Small changes to a helical minibinder against a bacterial phosphoglycerate mutase

The target was the 2,3-diphosphoglycerate-dependent phosphoglycerate mutase from Candidatus Aerophobetes, possibly only one domain of it.

Target sequence: MSTQEGKLKRIILVRHGETNWNRENRIQGGVDIPLNERGKEQARDIALRLTHTVIRYIYSSRLSRALETAIEIAKLHKLEVLTDSRLDELRQGKWEGMKVSEVRRLYRDLYLKWEEDPTSVTPPGGESVREAFQRARDFWTENILPREGTGVIVAHKVINALIKLVLKNDSRLNLLWGKLPENAQIEKFSL
Starting binder sequence: MLQKYTKKEIKELARLAEEDPEKFKKLYKKLEKKKNKGRFFDPSESHFKLMKRQFKYLAKNLK

Folding the sequences together gives this model.
Amino acid sequence: MSTQEGKLKRIILVRHGETNWNRENRIQGGVDIPLNERGKEQARDIALRLTHTVIRYIYSSRLSRALETAIEIAKLHKLEVLTDSRLDELRQGKWEGMKVSEVRRLYRDLYLKWEEDPTSVTPPGGESVREAFQRARDFWTENILPREGTGVIVAHKVINALIKLVLKNDSRLNLLWGKLPENAQIEKFSL
Amino acid sequence: MLQKYTKKEIKELARLAEEDPEKFKKLYKKLEKKKNKGRFFDPSESHFKLMKRQFKYLAKNLK
Repeated sequence: MSTQEGKLKRIILVRHGETNWNRENRIQGGVDIPLNERGKEQARDIALRLTHTVIRYIYSSRLSRALETAIEIAKLHKLEVLTDSRLDELRQGKWEGMKVSEVRRLYRDLYLKWEEDPTSVTPPGGESVREAFQRARDFWTENILPREGTGVIVAHKVINALIKLVLKNDSRLNLLWGKLPENAQIEKFSL
Repeated sequence: MLQKYTKKEIKELARLAEEDPEKFKKLYKKLEKKKNKGRFFDPSESHFKLMKRQFKYLAKNLK
């Protein structure tokens, strides 16, 4: 039975803790915003909740909010965090730094299409959902499929939803908005 | 740890983190760009502070 446990592949997806831009409802995308004080507390709580889980590796986005969260987990498992840029959040270009309410007002028609179907719009100066899905699949194929045991992936709202589609072998990108995690959410999957 | 940065890279980044923060930033960005082909990254000061601590820790624990 113990050898069967070593063959079981599991993935734990974690969305980073809170930032001030989360509190302000500002779009972060590729902007490197750190955890706020509540976010740091959330990161420590995540680490404590995973204390008794046997973790073999930890991947993280390079962005500070994800990396800080991942480092807290790694401390309790004597692991080092592996960063990969393909885990970075969806770039949203000109929308980055704006409150969602401001984007709805200034980009009304474009943002309405975005909310209806994420595949119909690329944020101006940003990245399409299809591009981000492809880099999530590439990351998964290169780094997750060859590994055994339980891995942790610490990243972001949109990219974690895309990773969930990848791990379920589901390319229906119009379902993306139904897959969004909350700040500090831990989601566990057996593969 | 060694899966992305070599021992030599870790030691040099840790040294620069102490001795020359501007050279640390330059080398770190160069290596990150090389190791993550194609993905633009504009690290904040918070990120640099975090990575300085990480490389110092890693270097201290090298054999």

All the structures here were computed, and so were the effects, which rest on how a structure prediction model rated each interface; nothing was measured in a laboratory.

We began with H47W, in helix 3 of the binder. In terms of binding the target, this swap presumably made the binder far inferior to the working design, which stayed as it was. Before the swap, the binder's His47 used its side chain to hydrogen-bond to the backbone of the target's Arg62. With Trp47 the model could not settle on a placement it trusted, so there were no new contacts to read. Tryptophan is bulkier and much less polar than histidine, and that probably suited this spot poorly.

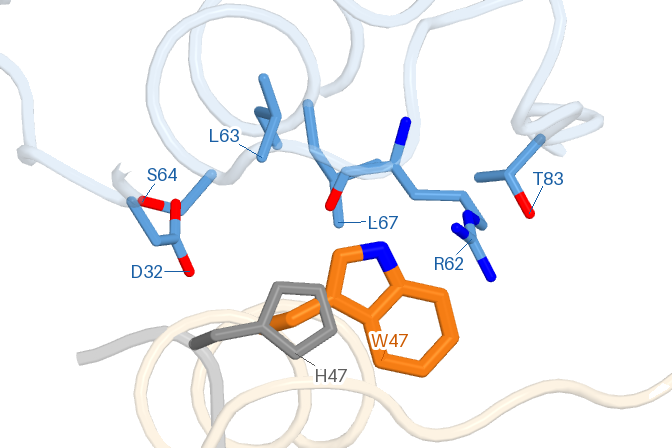
Close-up of H47W, with the old side chain in gray, the new one in orange and target residues, including Arg62, Ser64 and Leu67, in blue. The close-ups each come from a single predicted structure, whose polar contacts are dashed; only those that persist from model to model count as bonds in the text.

The next variant was L2T, in the loop at the start of the binder. Once L2T was introduced, the predicted interaction between binder and target persisted essentially unaltered, and the swap was not kept. Leu2 had only grazed the target's Glu80, and Thr2 found no lasting partner at all. Elsewhere, the binder's Met1 gained a backbone hydrogen bond to the target's Arg147, while the binder's Glu32 lost its salt bridge with the target's Arg62. Those gains and losses may roughly have cancelled out.

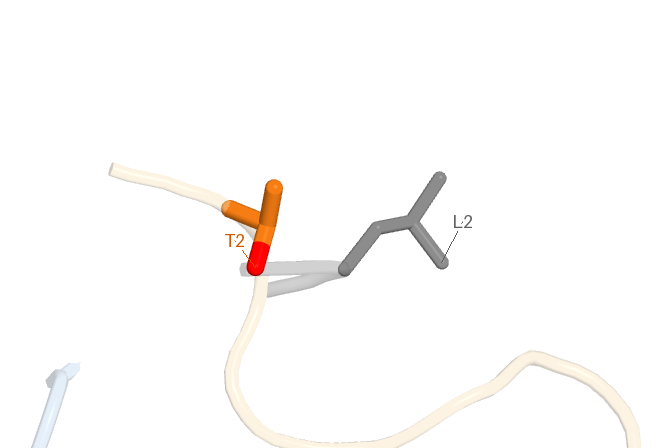
Close-up of L2T, with the old binder laid onto the new pose; no target residue is close enough to be drawn.

Then came S46G, in helix 3. Modeling suggested that, upon S46G, the binder retained about the same affinity for the target, so the working design did not change. Ser46 had rested against the target's Pro34. Glycine, with no side chain to speak of, lost that contact. The likely reading is that this small contact had contributed little to the predicted binding.

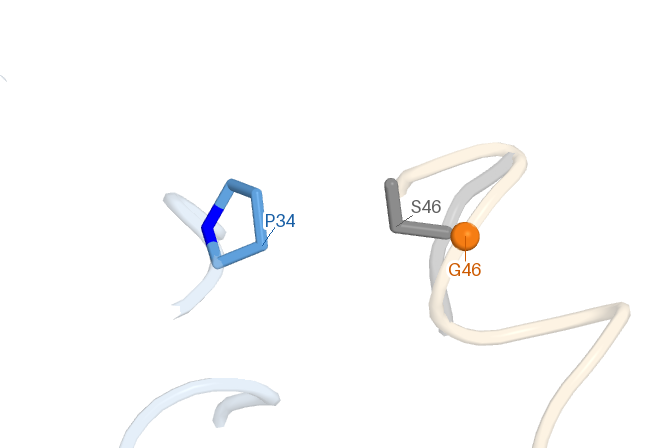
Close-up of S46G, with the target's Pro34 drawn.

Back in the first loop, the variant was Q3F. Relative to the working design, Q3F made the predicted interaction with the target neither clearly stronger nor clearly weaker, and it was set aside. Gln3 had lain against the target's Leu82 and hydrogen-bonded to its Arg147. Phe3 gave up the hydrogen bond but touched both Val81 and Leu82 of the target. Added nonpolar contact presumably made up for the lost polar one.

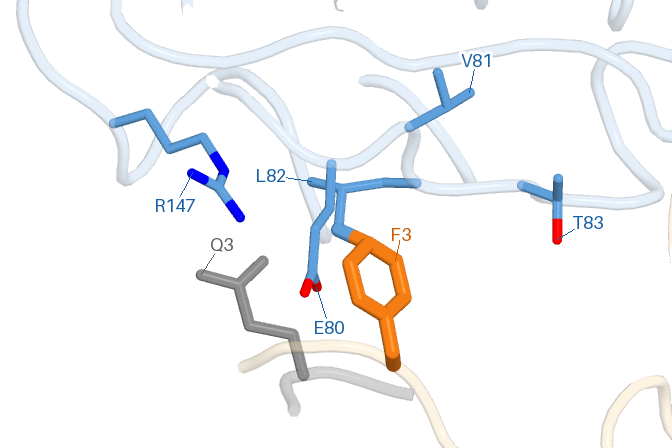
Close-up of Q3F, with the target's Val81, Leu82 and Arg147 among the residues drawn.

L58I followed, in the later part of helix 3. In terms of binding the target, L58I presumably made the binder about on par with the working design, which again stayed in place. Leu58 had sat against the target's Glu80, and Ile58 did the same. The binder's His47 also came to pack against the target's Arg62. Leucine and isoleucine are equally large and both nonpolar, which probably explains why so little changed.

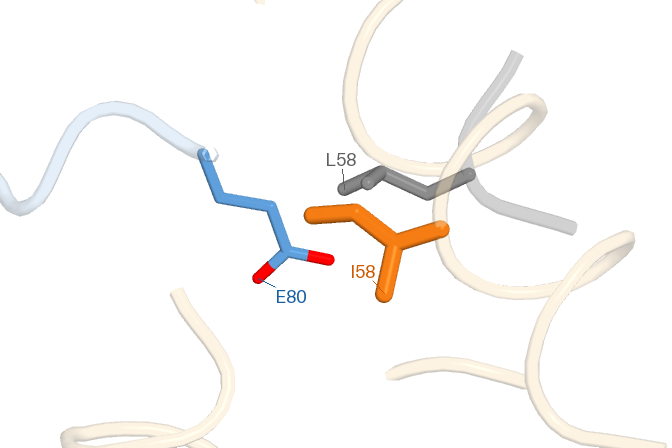
Close-up of L58I, with the target's Glu80 drawn.

The next swap reversed a charge: R39D, in the loop between helices 2 and 3. Once R39D was introduced, the predicted interaction between binder and target weakened, and the swap was dropped. Arg39 had packed against the target's Ser85, with the like charge of the target's Arg135 nearby. On paper Asp39 looked attractive, since it formed a salt bridge with the target's Arg62 and a hydrogen bond to Ser85. But the whole pose shifted, and the binder's Phe40 lost its backbone hydrogen bond to that same Arg62. The new charge pair probably did not repay the cost of the shift.

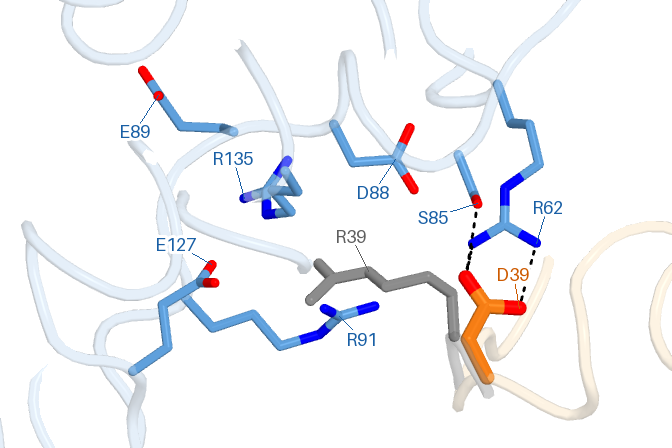
Close-up of R39D, with the target's Arg62, Ser85 and Arg135 among the residues drawn.

A few residues along that loop, the variant was P43R. Modeling suggested that, upon P43R, the binder lost much of its affinity for the target, and the working design was kept. Pro43 had made only slight contact with the target's Asp32. With Arg43, the model gave no placement that could be relied on, even though arginine and aspartate carry opposite charges. The contacts do not explain so large a loss; perhaps the loop depended on proline's stiffness.

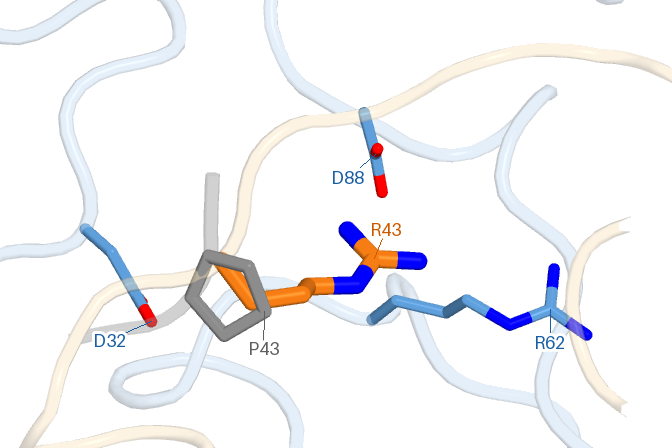
Close-up of P43R, with the target's Asp32, Arg62 and Asp88 drawn.

H47S returned to a position we had already visited. Relative to the working design, H47S made the predicted interaction with the target much weaker, so His47 remained. Ser47 did find partners, hydrogen-bonding to the target's Asp32 and to the backbone of its Ser64. What it lost was His47's hydrogen bond to the backbone of Arg62. Serine is polar but small, and tryptophan was large but less polar, so this position seems to need both histidine's polarity and its reach.

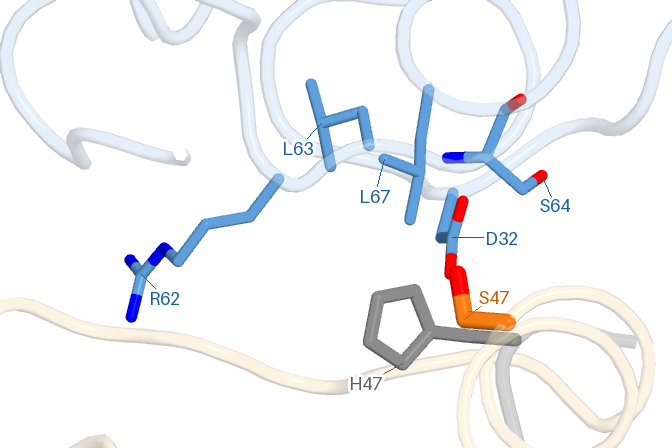
Close-up of H47S, with the target's Asp32, Arg62 and Ser64 among the residues drawn.

Next was F40P, in the loop before helix 3. In terms of binding the target, F40P presumably made the binder superior to the working design, and so it was carried forward. Phe40 had held the target's Arg62 through a backbone hydrogen bond. Pro40 kept that bond and also packed against the target's Arg91. Around it, the binder's Glu32 and His47 now packed against Arg62, and its Met51 against the target's Leu67. Proline's rigid ring may have held the loop in a shape that suited all of these contacts.

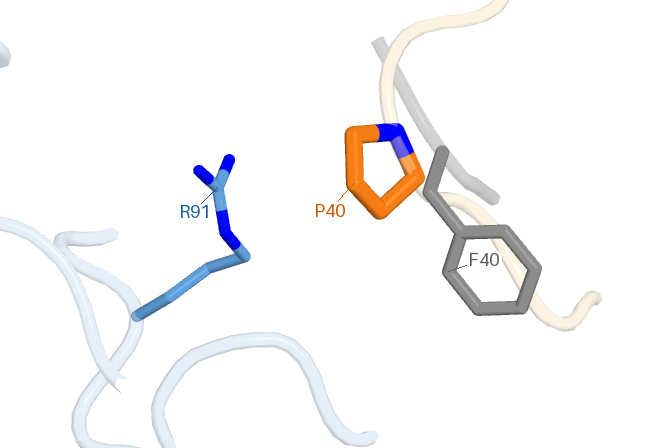
Close-up of F40P, with the target's Arg91 drawn.

With Pro40 in the working design, we turned to L50Y, in helix 3. Once L50Y was introduced, the predicted interaction between binder and target weakened greatly, and the swap was rejected. Leu50 had packed against four target residues: Ser64, Leu67, Glu68 and Ile71. Tyr50 kept only Glu68. In addition, the binder's Arg39 lost its hydrogen bond to the target's Ser85. Tyrosine is larger than leucine and carries a polar hydroxyl, so it was probably a poor match for the nonpolar patch around Leu67 and Ile71.

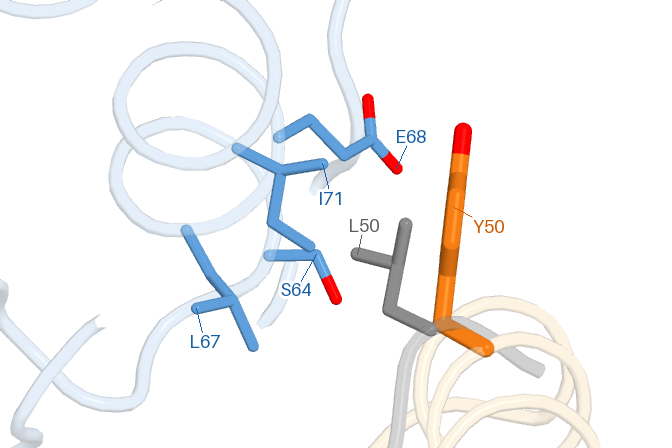
Close-up of L50Y, with the target's Ser64, Leu67, Glu68 and Ile71 drawn.

P40V then tested the newly adopted proline. Modeling suggested that, upon P40V, the binder lost a great deal of affinity for the target, so Pro40 stayed. Val40 had no lasting contact with the target: both the backbone hydrogen bond to Arg62 and the packing against Arg91 were gone. The binder's Arg39 also lost its hydrogen bond to Ser85 and came near the like charges of Arg62 and Arg91. Valine is nonpolar and compact like proline but lacks the ring that restrains the backbone, and that is probably the difference that mattered.

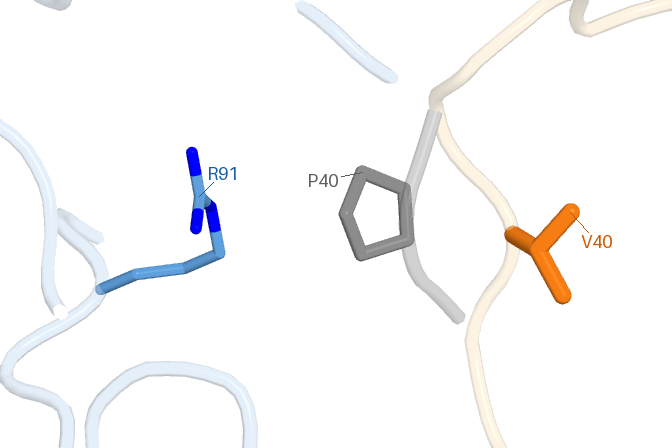
Close-up of P40V, with the target's Arg91 drawn.

One residue further on was F41Y. Relative to the working design, F41Y made the predicted interaction with the target weaker, and Phe41 was retained. Phe41 had packed against the target's Arg62 and Leu63, but Tyr41 touched only Arg62. The binder's Asn36 also lost a hydrogen bond to the backbone of the target's Ser85, and His47 lost its backbone hydrogen bond to Ser64. The added hydroxyl was probably unwelcome beside a nonpolar leucine.

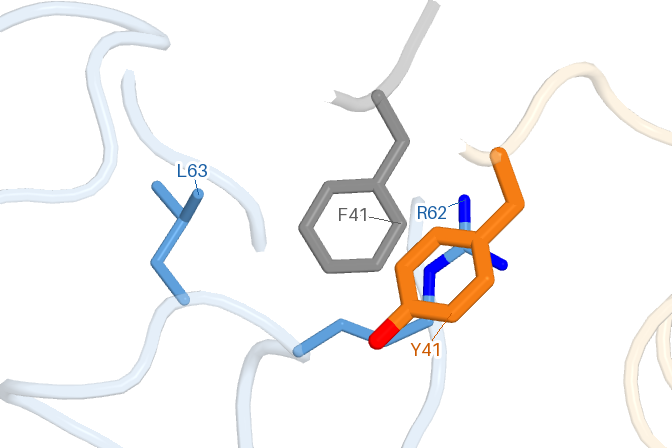
Close-up of F41Y, with the target's Arg62 and Leu63 drawn.

L2T came round a second time, now alongside Pro40. In terms of binding the target, L2T presumably made the binder superior to the working design, and this time it was carried forward. Leu2 had still been making only marginal contact with Glu80. Thr2 now formed a hydrogen bond to the target's Asn143, which it had not done in the earlier background. Threonine's hydroxyl can hydrogen-bond where leucine's side chain cannot, but the benefit seems to depend on the pose bringing a partner within reach.

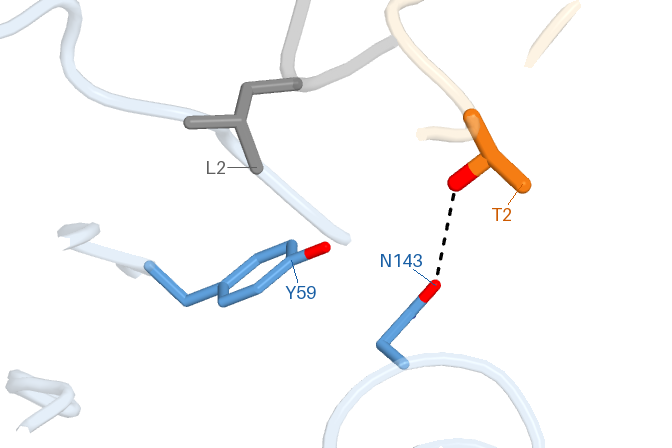
Close-up of L2T, with the old binder laid onto the new pose and the target's Tyr59 and Asn143 drawn.

The following variant was M51L, in helix 3. Once M51L was introduced, the predicted interaction between binder and target weakened greatly, and Met51 was kept. Met51 had packed against the target's Leu67. For Leu51, the model produced no arrangement it was sure of. Both side chains are nonpolar, so the contacts do not account for such a large drop, although methionine's greater length may have mattered.

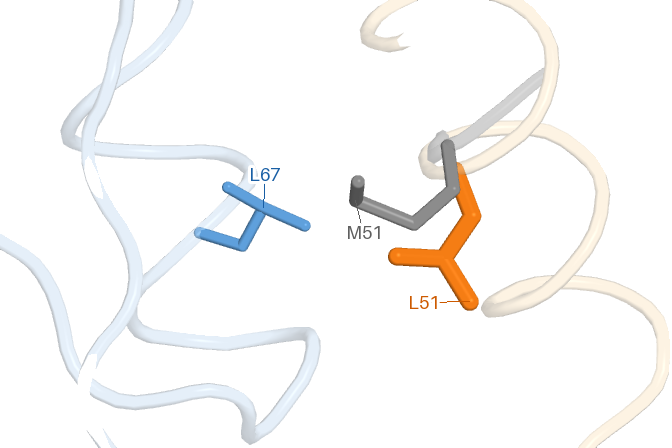
Close-up of M51L, with the target's Leu67 drawn.

S44P was next, at the end of the loop leading into helix 3. Modeling suggested that, upon S44P, the binder lost much of its affinity for the target, and the swap went no further. Ser44 had gripped the target's Asp32 with hydrogen bonds from both its backbone and its side chain. Pro44 still leaned on Asp32 but made neither bond, and the binder's Glu32 lost its salt bridge with Arg62. Proline has no polar side-chain group to offer an aspartate, which probably explains part of the loss.

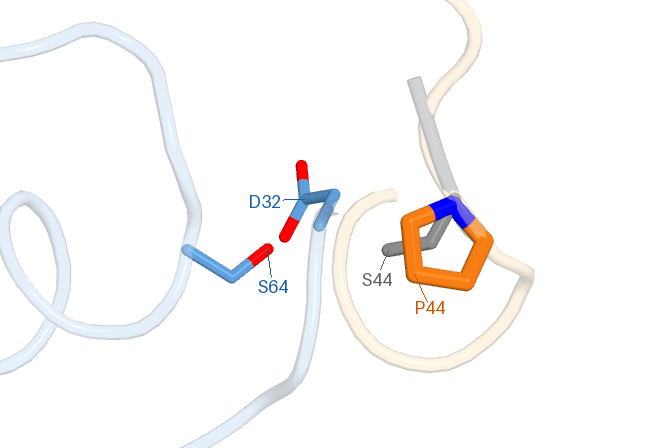
Close-up of S44P, with the target's Asp32 and Ser64 drawn.

K23E, in helix 2, was another charge reversal. Relative to the working design, K23E made the predicted interaction with the target stronger, and it was carried forward. Neither Lys23 nor Glu23 had any steady contact with the target. The one gain seen was at a distance, where the binder's Thr2 now packed against the target's Asp84. The contacts do not really explain this improvement.

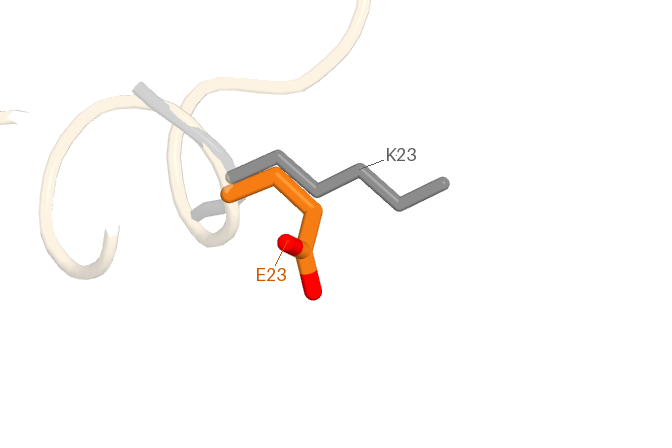
Close-up of K23E; no target residue is close enough to be drawn.

That left K23E, together with F40P and L2T, in the best design overall, predicted to bind far more strongly than the starting one.

Final binder sequence: MTQKYTKKEIKELARLAEEDPEEFKKLYKKLEKKKNKGRPFDPSESHFKLMKRQFKYLAKNLK

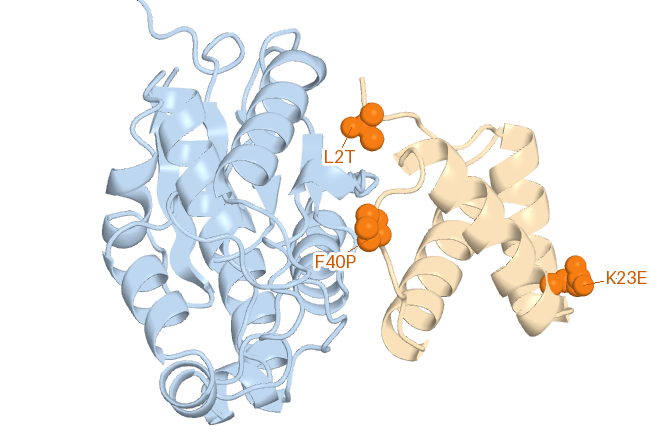
The whole final complex, with the target in pale blue, the binder in pale orange and the side chains that differ from the start shown as orange spheres.

So what did this target seem to want? The predictions favored a nonpolar ridge on helix 3 of the binder. Leu50 covered the target's Leu67 and Ile71, with Met51 beside it on Leu67, and neither a tyrosine at 50 nor a leucine at 51 was tolerated. At 58, leucine and isoleucine served about equally well.

Around the target's Arg62, the predictions favored precise polar contacts. His47 was best left alone, since both a larger and a smaller replacement cost a great deal. Glu32 supplied the opposite charge, though it was never varied itself. Phe41 did better without a hydroxyl. At 40, proline outdid both phenylalanine and valine. Next to the target's Asp32, Ser44 was favored for its hydrogen bonds, and proline there was costly. Pro43, by contrast, was worth keeping despite its slight contact.

Near the target's Ser85, Arg39 was preferred over aspartate, even though aspartate gained a salt bridge. At the binder's start, a small polar residue at 2 helped by reaching Asn143, but only once Pro40 was in place. Positions 3 and 46 were forgiving, at least in the starting background. The gain from Glu23 is best treated as an observation without a clear cause.

The predictions, then, favored keeping helix 3 nonpolar where it meets Leu67 and Ile71, matching Asp32 and Arg62 with well-placed polar groups, and avoiding swaps that disturb the loop from 39 to 44, even when they promise an attractive new contact.